# Tuning a minibinder against phage repressor protein C

On phage repressor protein C, this 73-residue helical minibinder covers a stretch of β-strands and their neighbouring loops. The surface offers nonpolar side chains, exposed backbone groups and several acidic residues.

Target sequence: MSLKTRIFEARKKAHLTQNKLASLVHVTKAAVSAWEHGTSPHRDKLEAIAKATNVSLEWLLLGDKNAGEYDSRQISDRPAIKLIPVYGQAVAGINGEFSFDGKKLFEVPCPPCLLNVENAYGVEVAGDTMSPRYEDGEIVYIDTVRRIKKDDYVVAKIMMREEDSFPTVFIKRFIRHNEQELVLAQLNPAKELVFPHQHVLSVHYIALAGEGL

Starting binder sequence: MSDAELERMAEEILDNPERADELIDRYVAMLRGNRELLSRFGTIFAILVDLDGTPEDRRIFRRFKRRVRRAMR

Backbone model:
């Protein structure tokens, strides 16, 4: 955790706005913002920040090197952040698809709009088949309970072949789903993909994309 | 390797954007072959970007995620 992040964390844990911290330390709000974006405070300001936020100056300067001397300012001592798993594979198929084996790549903070969705998850976009709507390396965030309408963007899990151990995941635009088929649209190159209804395990709404903001 | 050490590694990447690709390659290579540590590193990195993510931090995190994904194959 960097100095900028420790300043941010100390301020937030002390329940201070940037304006309030600035007042306590005798600087402008702009100076506090700059510190939280990488400008290093002078030593006397670091001492004032530590005092105002009730952390040790040593922890503020050095981080967790002396964990036994600080109160609970480590990542493990922050308020609980709900985390959701992110899935994907190193290589996607020609239509951006991948085999869904249930192994997460890592976790990310749950977006606020999904906090009440029990089984929310993320999928990393690989390749450019949904560009410009979704770009390679973005995370799409999945709402498993919202109803799907035409032109929604979705994650579909499809059992492509009966001998496969895992379904295949597609990130596409929803066209229709009836008793015979699911029809999805790819953006790049533009085309429709058609799947027999019997092969479709789920179709779930994409609530947002990006890096968790 | 502790969470504190992983956090310092992620902070170093974010604090040195001009060297981000070099540092990402070094640290992902160091952790290659330990899926649990790579996953934990990615999680810690994601938390840092969520707390203090500038647009540049998010672009660096995107490049980092690609390297982690590649290392996990």
């Amino acid at each position: 955790m960097s100095l900028k992040t420790r300043i941010f964390e100390a301020r937030k844990k002390a329940h201070l706005t940037q304006n309030k911290l600035a007042s306590l330390v005798h600087v402008t709000k702009a100076a506090v913002s700059a510190w939280e974006h990488g400008t290093s405070p002078h030593r006397d300001k670091l001492e004032a920040i530590a005092k105002a936020t009730n952390v040790s100056l040593e922890w503020l300067l050095l981080g967790d090197k002396n964990a036994g001397e600080y109160d609970s300012r480590q990542i493990s001592d922050r308020p609980a952040i709900k985390l959701i798993p992110v899935y994907g594979q190193a290589v996607a198929g020609i239509n951006g698809e991948f085999s869904f084996d249930g192994k997460k790549l890592f976790e990310v903070p749950c977006p606020p709009c999904l906090l009440n969705v029990e089984n929310a998850y993320g999928v990393e976009v690989a390749g450019d088949t949904m560009s410009p709507r979704y770009e390679d390396g973005e995370i799409v965030y999945i709402d498993t309970v919202r109803r799907i309408k035409k032109d929604d963007y979705v994650v579909a899990k499809i059992m492509m072949r009966e001998e496969d151990s895992f379904p295949t995941v597609f990130i596409k635009r929803f066209i229709r789903h009836n008793e015979q088929e699911l029809v999805l649209a790819q953006l790049n190159p533009a085309k429709e993909l058609v799947f027999p209804h019997q092969h479709v395990l789920s179709v779930h709404y994409i609530a947002l994309a990006g890096e968790g903001l | 390797m502790s969470d504190a050490e992983l956090e310092r590694m992620a902070e170093e990447i974010l604090d040195n954007p001009e060297r981000a690709d070099e540092l990402i390659d070094r640290y992902v290579a160091m952790l290659r072959g330990n899926r649990e540590l790579l996953s934990r590193f990615g999680t810690i990195f994601a938390i840092l970007v969520d707390l203090d993510g500038t647009p540049e931090d998010r672009r660096i995190f995107r490049r980092f995620k690609r390297r982690v994904r590649r290392a996990m194959r």

At the start, binder helix 3 lies against target L83 and the strand running from L105 to P109. Helix 4 presents basic side chains to target E124, D136 and E211.

Nothing here is measured in a laboratory: the structures are computed, and each effect is judged from the predicted interface. Each mutant is made from the best design so far, the incumbent, and compared with it.

## 1. G42L

The G42L mutant is predicted to bind far less strongly than the starting design. Binder G42, in helix 3, just grazes target F106 and E107, and with leucine there the binder cannot be placed reliably. Glycine lets a helix approach a strand very closely, so a likely explanation is that leucine has no room. Glycine stays.

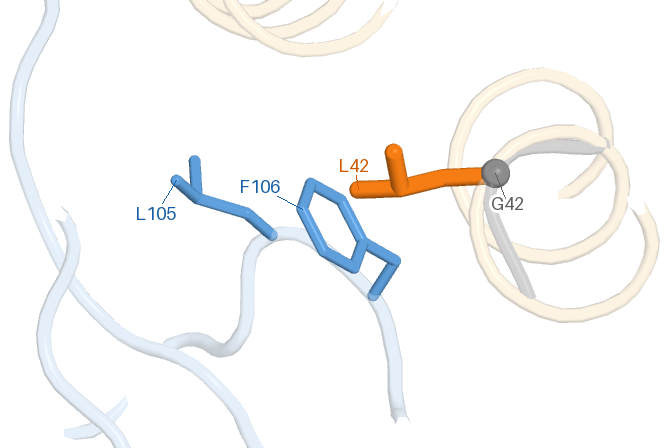
G42L laid onto the incumbent's pose near target L105 and F106, with the old side chain gray, the new one orange and target residues blue. Only one of the repeated predictions is pictured each time, with dashes for its possible hydrogen bonds; the text follows the consensus of the predictions, so the two can differ.

## 2. E7S

With E7S in place, the modelled binder engages the target far worse than the incumbent does. Binder E7, in helix 1, has no consistent partner on the target, yet the mutant has no dependable binding position. The contacts do not explain this, and the replacement is dropped.

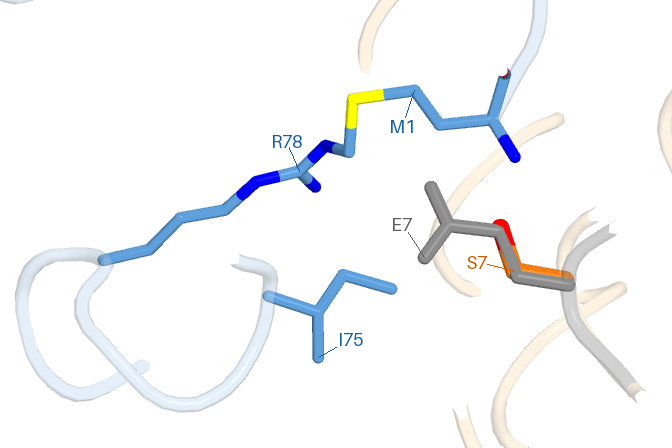
E7S laid onto the incumbent's pose, with target M1, I75 and R78.

## 3. E7L

With E7L in place, the binder appears in the prediction to fall far short of the incumbent. Its placement again becomes uncertain. Leucine suits helices much better than serine, so helix propensity alone cannot account for both results. Both remove a negative charge, which may matter indirectly. The binder keeps E7.

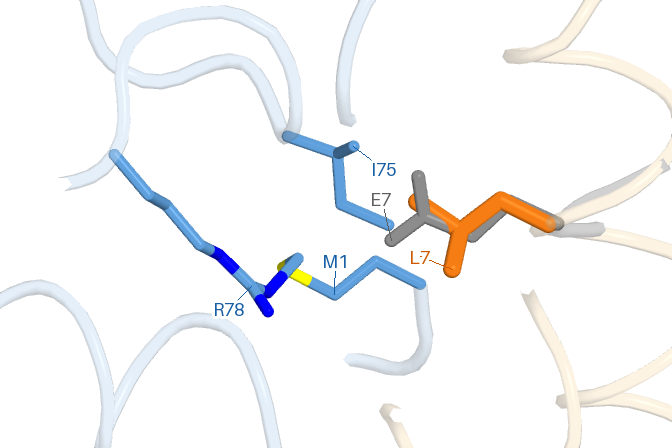
E7L laid onto the incumbent's pose, with target M1, I75 and R78.

## 4. D15A

Predicted affinity for the D15A mutant stays about the same. Neither aspartate nor alanine at this helix 1 position makes lasting contact with the target. The binder shifts and its R69 comes to rest against target L105, but with no clear benefit the incumbent stands.

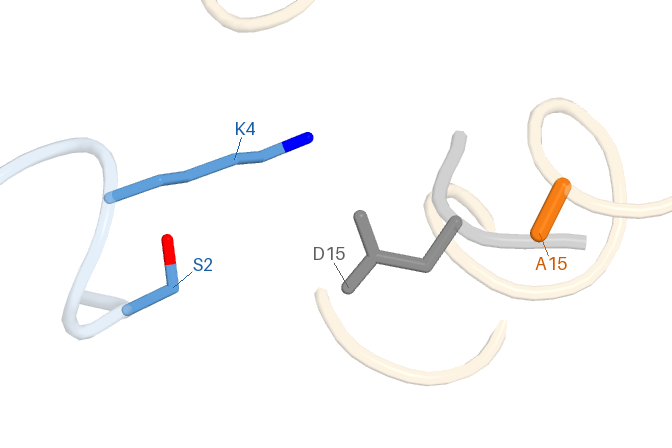
D15A, shown with target S2 and K4.

## 5. R70E

After R70E, the binder is expected to hold the target about as tightly as the incumbent does. Both side chains only brush target A90 from helix 4, which may be why reversing the charge costs so little. The binder moves, and its R73 loses touch with target A90. The replacement is not kept.

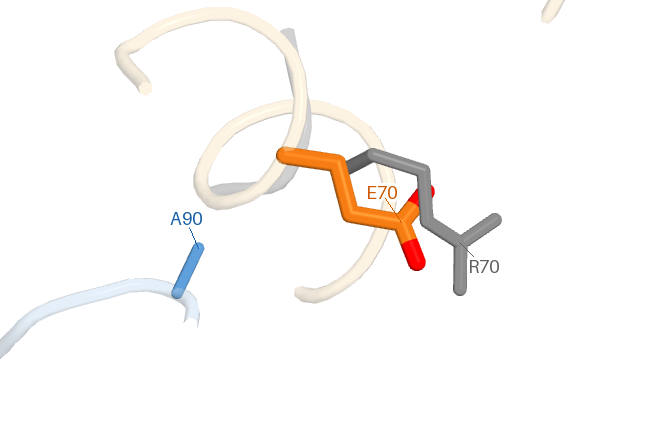
R70E, shown with target A90.

## 6. E11D

I'd call E11D neutral for predicted binding. It shortens a helix 1 side chain while preserving its charge, and neither version steadily engages the target. In the shifted pose, binder R35 meets target K103 and binder R69 meets target L105, showing that added contacts need not improve a design. The starting design remains the incumbent.

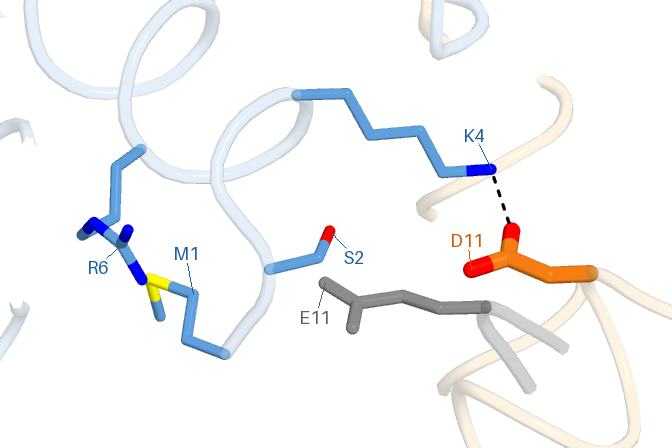
E11D, shown with target M1, S2, K4 and R6.

## 7. D50F

The D50F mutant is predicted to bind more strongly. Binder D50, in helix 3, rests only against target P109. Phenylalanine keeps that contact and reaches target V108, Y141, E211, G212 and L213. An aromatic ring plausibly suits this largely nonpolar patch better than a carboxylate, which is costly to bury and could be repelled by target E211.

The pose also adjusts. Binder D52 forms a salt bridge with target R78, while binder F61 and R62 meet target F106 and E138, respectively. Binder R69 loses its packing against target E124, and binder M72 draws back from target L105. D50F is carried forward.

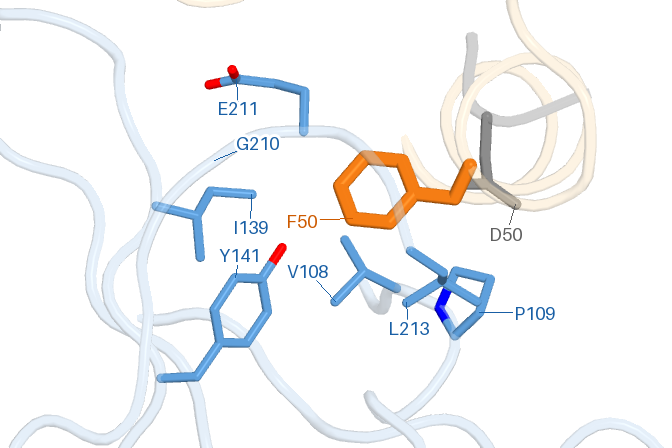
D50F, shown with target V108, P109, I139, Y141, G210, E211 and L213.

## 8. G53D

With G53D in place, the target is predicted to be engaged less well than by the D50F incumbent. Binder G53 sits in a loop without a regular target partner. Aspartate reaches target G212, but the pose changes: binder L51 leaves target I81, binder R62 leaves target E138, and binder D52 loses its salt bridge to target R78. The loop may need glycine's flexibility to position its neighbours, and G53 stays.

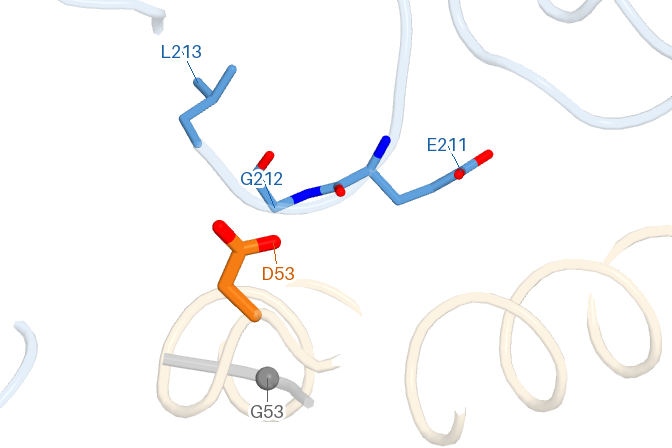
G53D with the old binder laid onto the new pose, near target E211, G212 and L213.

## 9. V49S

With V49S in place, the modelled binder appears to underperform the incumbent by a wide margin. Binder V49, in helix 3, only skims target E211, and the serine mutant yields no trustworthy complex. So slight a contact hardly explains the loss. Valine may instead support the binder's own packing in a way that small, polar serine cannot. V49 is retained.

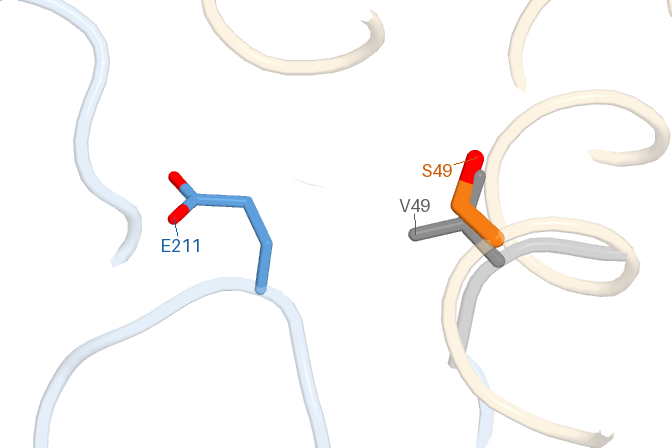
V49S laid onto the incumbent's pose, with target E211.

## 10. F50G

Predicted affinity for the F50G mutant drops sharply. The replacement removes the ring that lies against target V108, P109, Y141 and E211 to L213, and the binder's position becomes unclear. Glycine probably leaves that patch uncovered and may also loosen helix 3. The incumbent keeps F50.

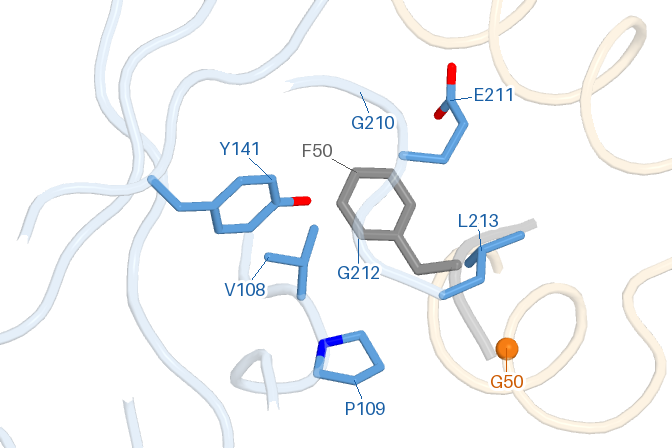
F50G, shown with target V108, P109, Y141 and G210 to L213.

## 11. M72L

After M72L, the binder's computed grip is about as tight as the incumbent's. In this loop near the binder's C-terminus, methionine and leucine each make only glancing contact with target A90, so the swap changes little locally. Elsewhere, binder D52 loses its salt bridge to target R78 at no evident cost. M72 stays.

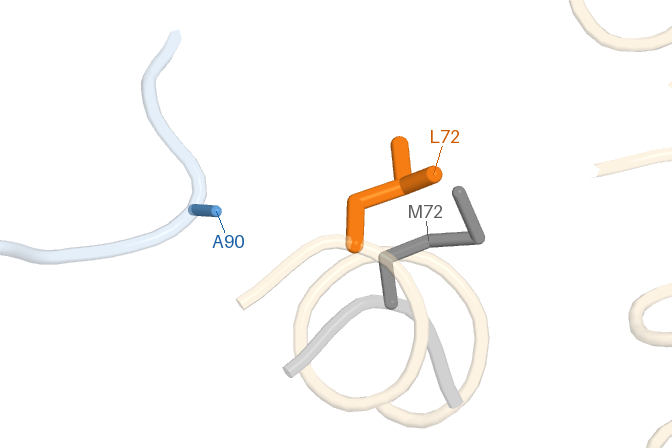
M72L, shown with target A90.

## 12. F50S

I'd call F50S a loser for predicted binding. Like the original aspartate, serine touches only target P109. Binder R69 regains packing against target E124, but binder R62 and K65 lose theirs against target E138 and E211, respectively. Aspartate, glycine and serine all trail phenylalanine, suggesting that this position rewards nonpolar bulk and that removing the charge is not enough. F50 remains.

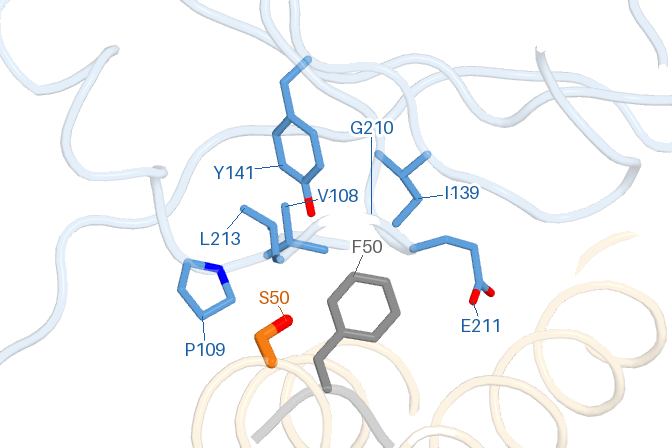
F50S, shown with target V108, P109, I139, Y141, G210, E211 and L213.

## 13. K65S

The K65S mutant is expected to bind more strongly than the incumbent. Binder K65, in helix 4, lies against target F106, I139 and E211, forms a salt bridge with that glutamate and hydrogen-bonds to the backbone of target G137. Serine keeps the F106 contact and hydrogen-bonds to target E124 instead.

Nearby, binder R62 gains a hydrogen bond to the backbone of target D136, and binder R66 and V68 settle against target G137 and F106, respectively. Binder D52 loses its bridge to target R78, and binder R69 leaves target A90. The smaller side chain may let helix 4 seat more snugly, outweighing the lost salt bridges. K65S joins D50F in the incumbent.

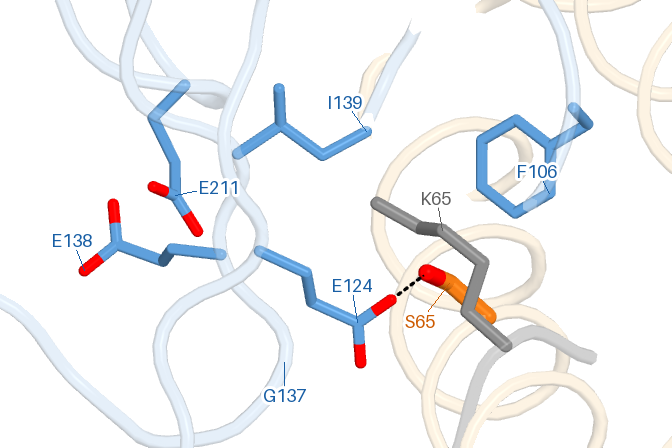
K65S, shown with target F106, E124, G137, E138, I139 and E211.

## 14. R62E

With R62E in place, predicted engagement of the target is worse than the incumbent's. Binder R62, in helix 4, touches target G137, hydrogen-bonds to the backbone of target D136 and forms a salt bridge with target E211. Glutamate contacts target G137 and E138, but gives up those polar bonds and brings its negative charge close to that of E138. Lost attraction and added repulsion are the likely causes, and R62 stays.

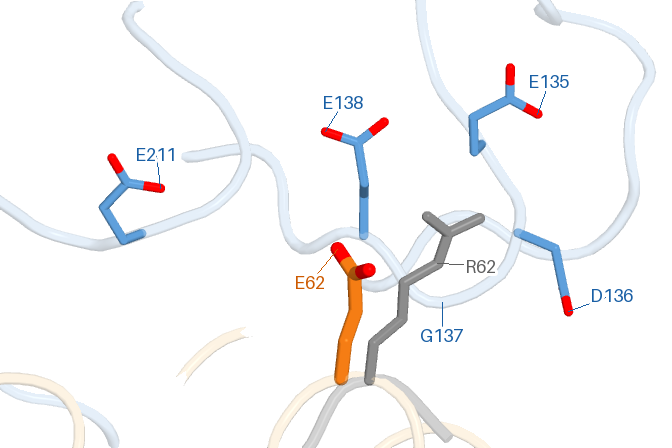
R62E, shown with target E135, D136, G137, E138 and E211.

## 15. L48I

With L48I in place, the binder appears in the prediction to outbind the incumbent. Binder L48, in helix 3, has only marginal contact with target T17, and isoleucine has no persistent target contact. The contacts do not explain the gain, though the different branching could alter packing within the binder. L48I is carried forward.

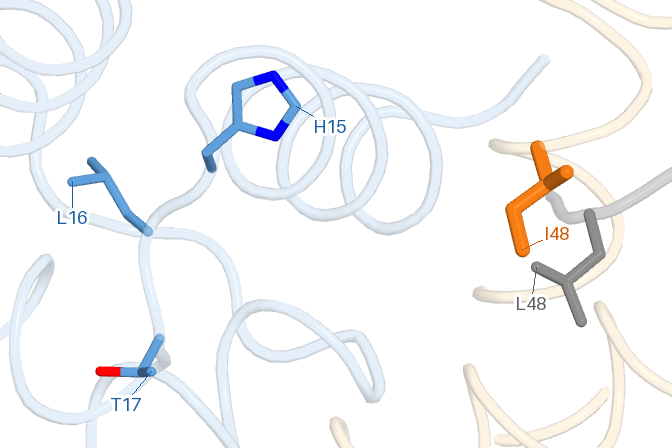
L48I, shown with target H15, L16 and T17.

## What the target wants from a binder

The best design combines L48I, D50F and K65S. It is predicted to bind far better than the starting design, and its interface is modelled with confidence.

Final binder sequence: MSDAELERMAEEILDNPERADELIDRYVAMLRGNRELLSRFGTIFAIIVFLDGTPEDRRIFRRFSRRVRRAMR

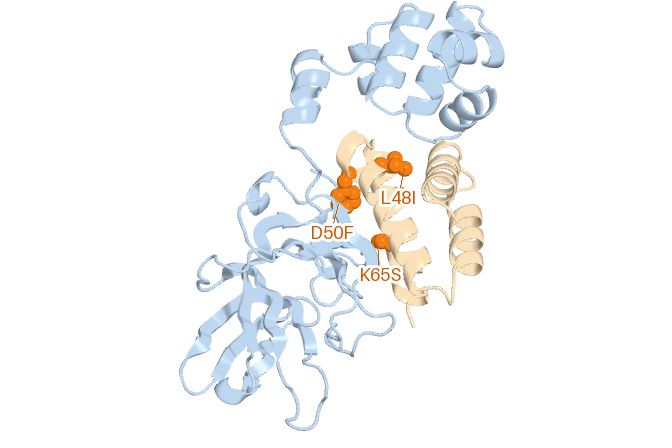
The whole final complex, with the target pale blue, the binder pale orange and the side chains that differ from the start as orange spheres.

On binder helix 3, the predictions favor a large nonpolar side chain at position 50, where phenylalanine finally covers target V108, P109, E211 and G212. Binder A46, I47 and L51 extend the nonpolar contact over target V108, L83, I81 and P109. Binder R35, S39 and T43 hydrogen-bond to the target backbone between K103 and E107, although no mutant tests these supporting residues. Glycine is preferred to leucine at binder position 42, and isoleucine to leucine at 48.

On helix 4, the predictions favor positive charge at position 62 and a small serine over lysine at 65. Binder R62, R66 and R69 form salt bridges across target E211, D136 and E124, and binder R58 hydrogen-bonds to the backbone of target E211. Binder F61, S65 and V68 gather around target F106. The serine's hydrogen bond to target E124 is absent from the final model, so its size may matter more than that bond.

In the binder, the predictions argue against bulk at 42, small or polar residues at 50, serine at 49, and acidic residues at 53 or 62. They also favor keeping E7, a reminder that a residue without a steady target contact is not always free to change.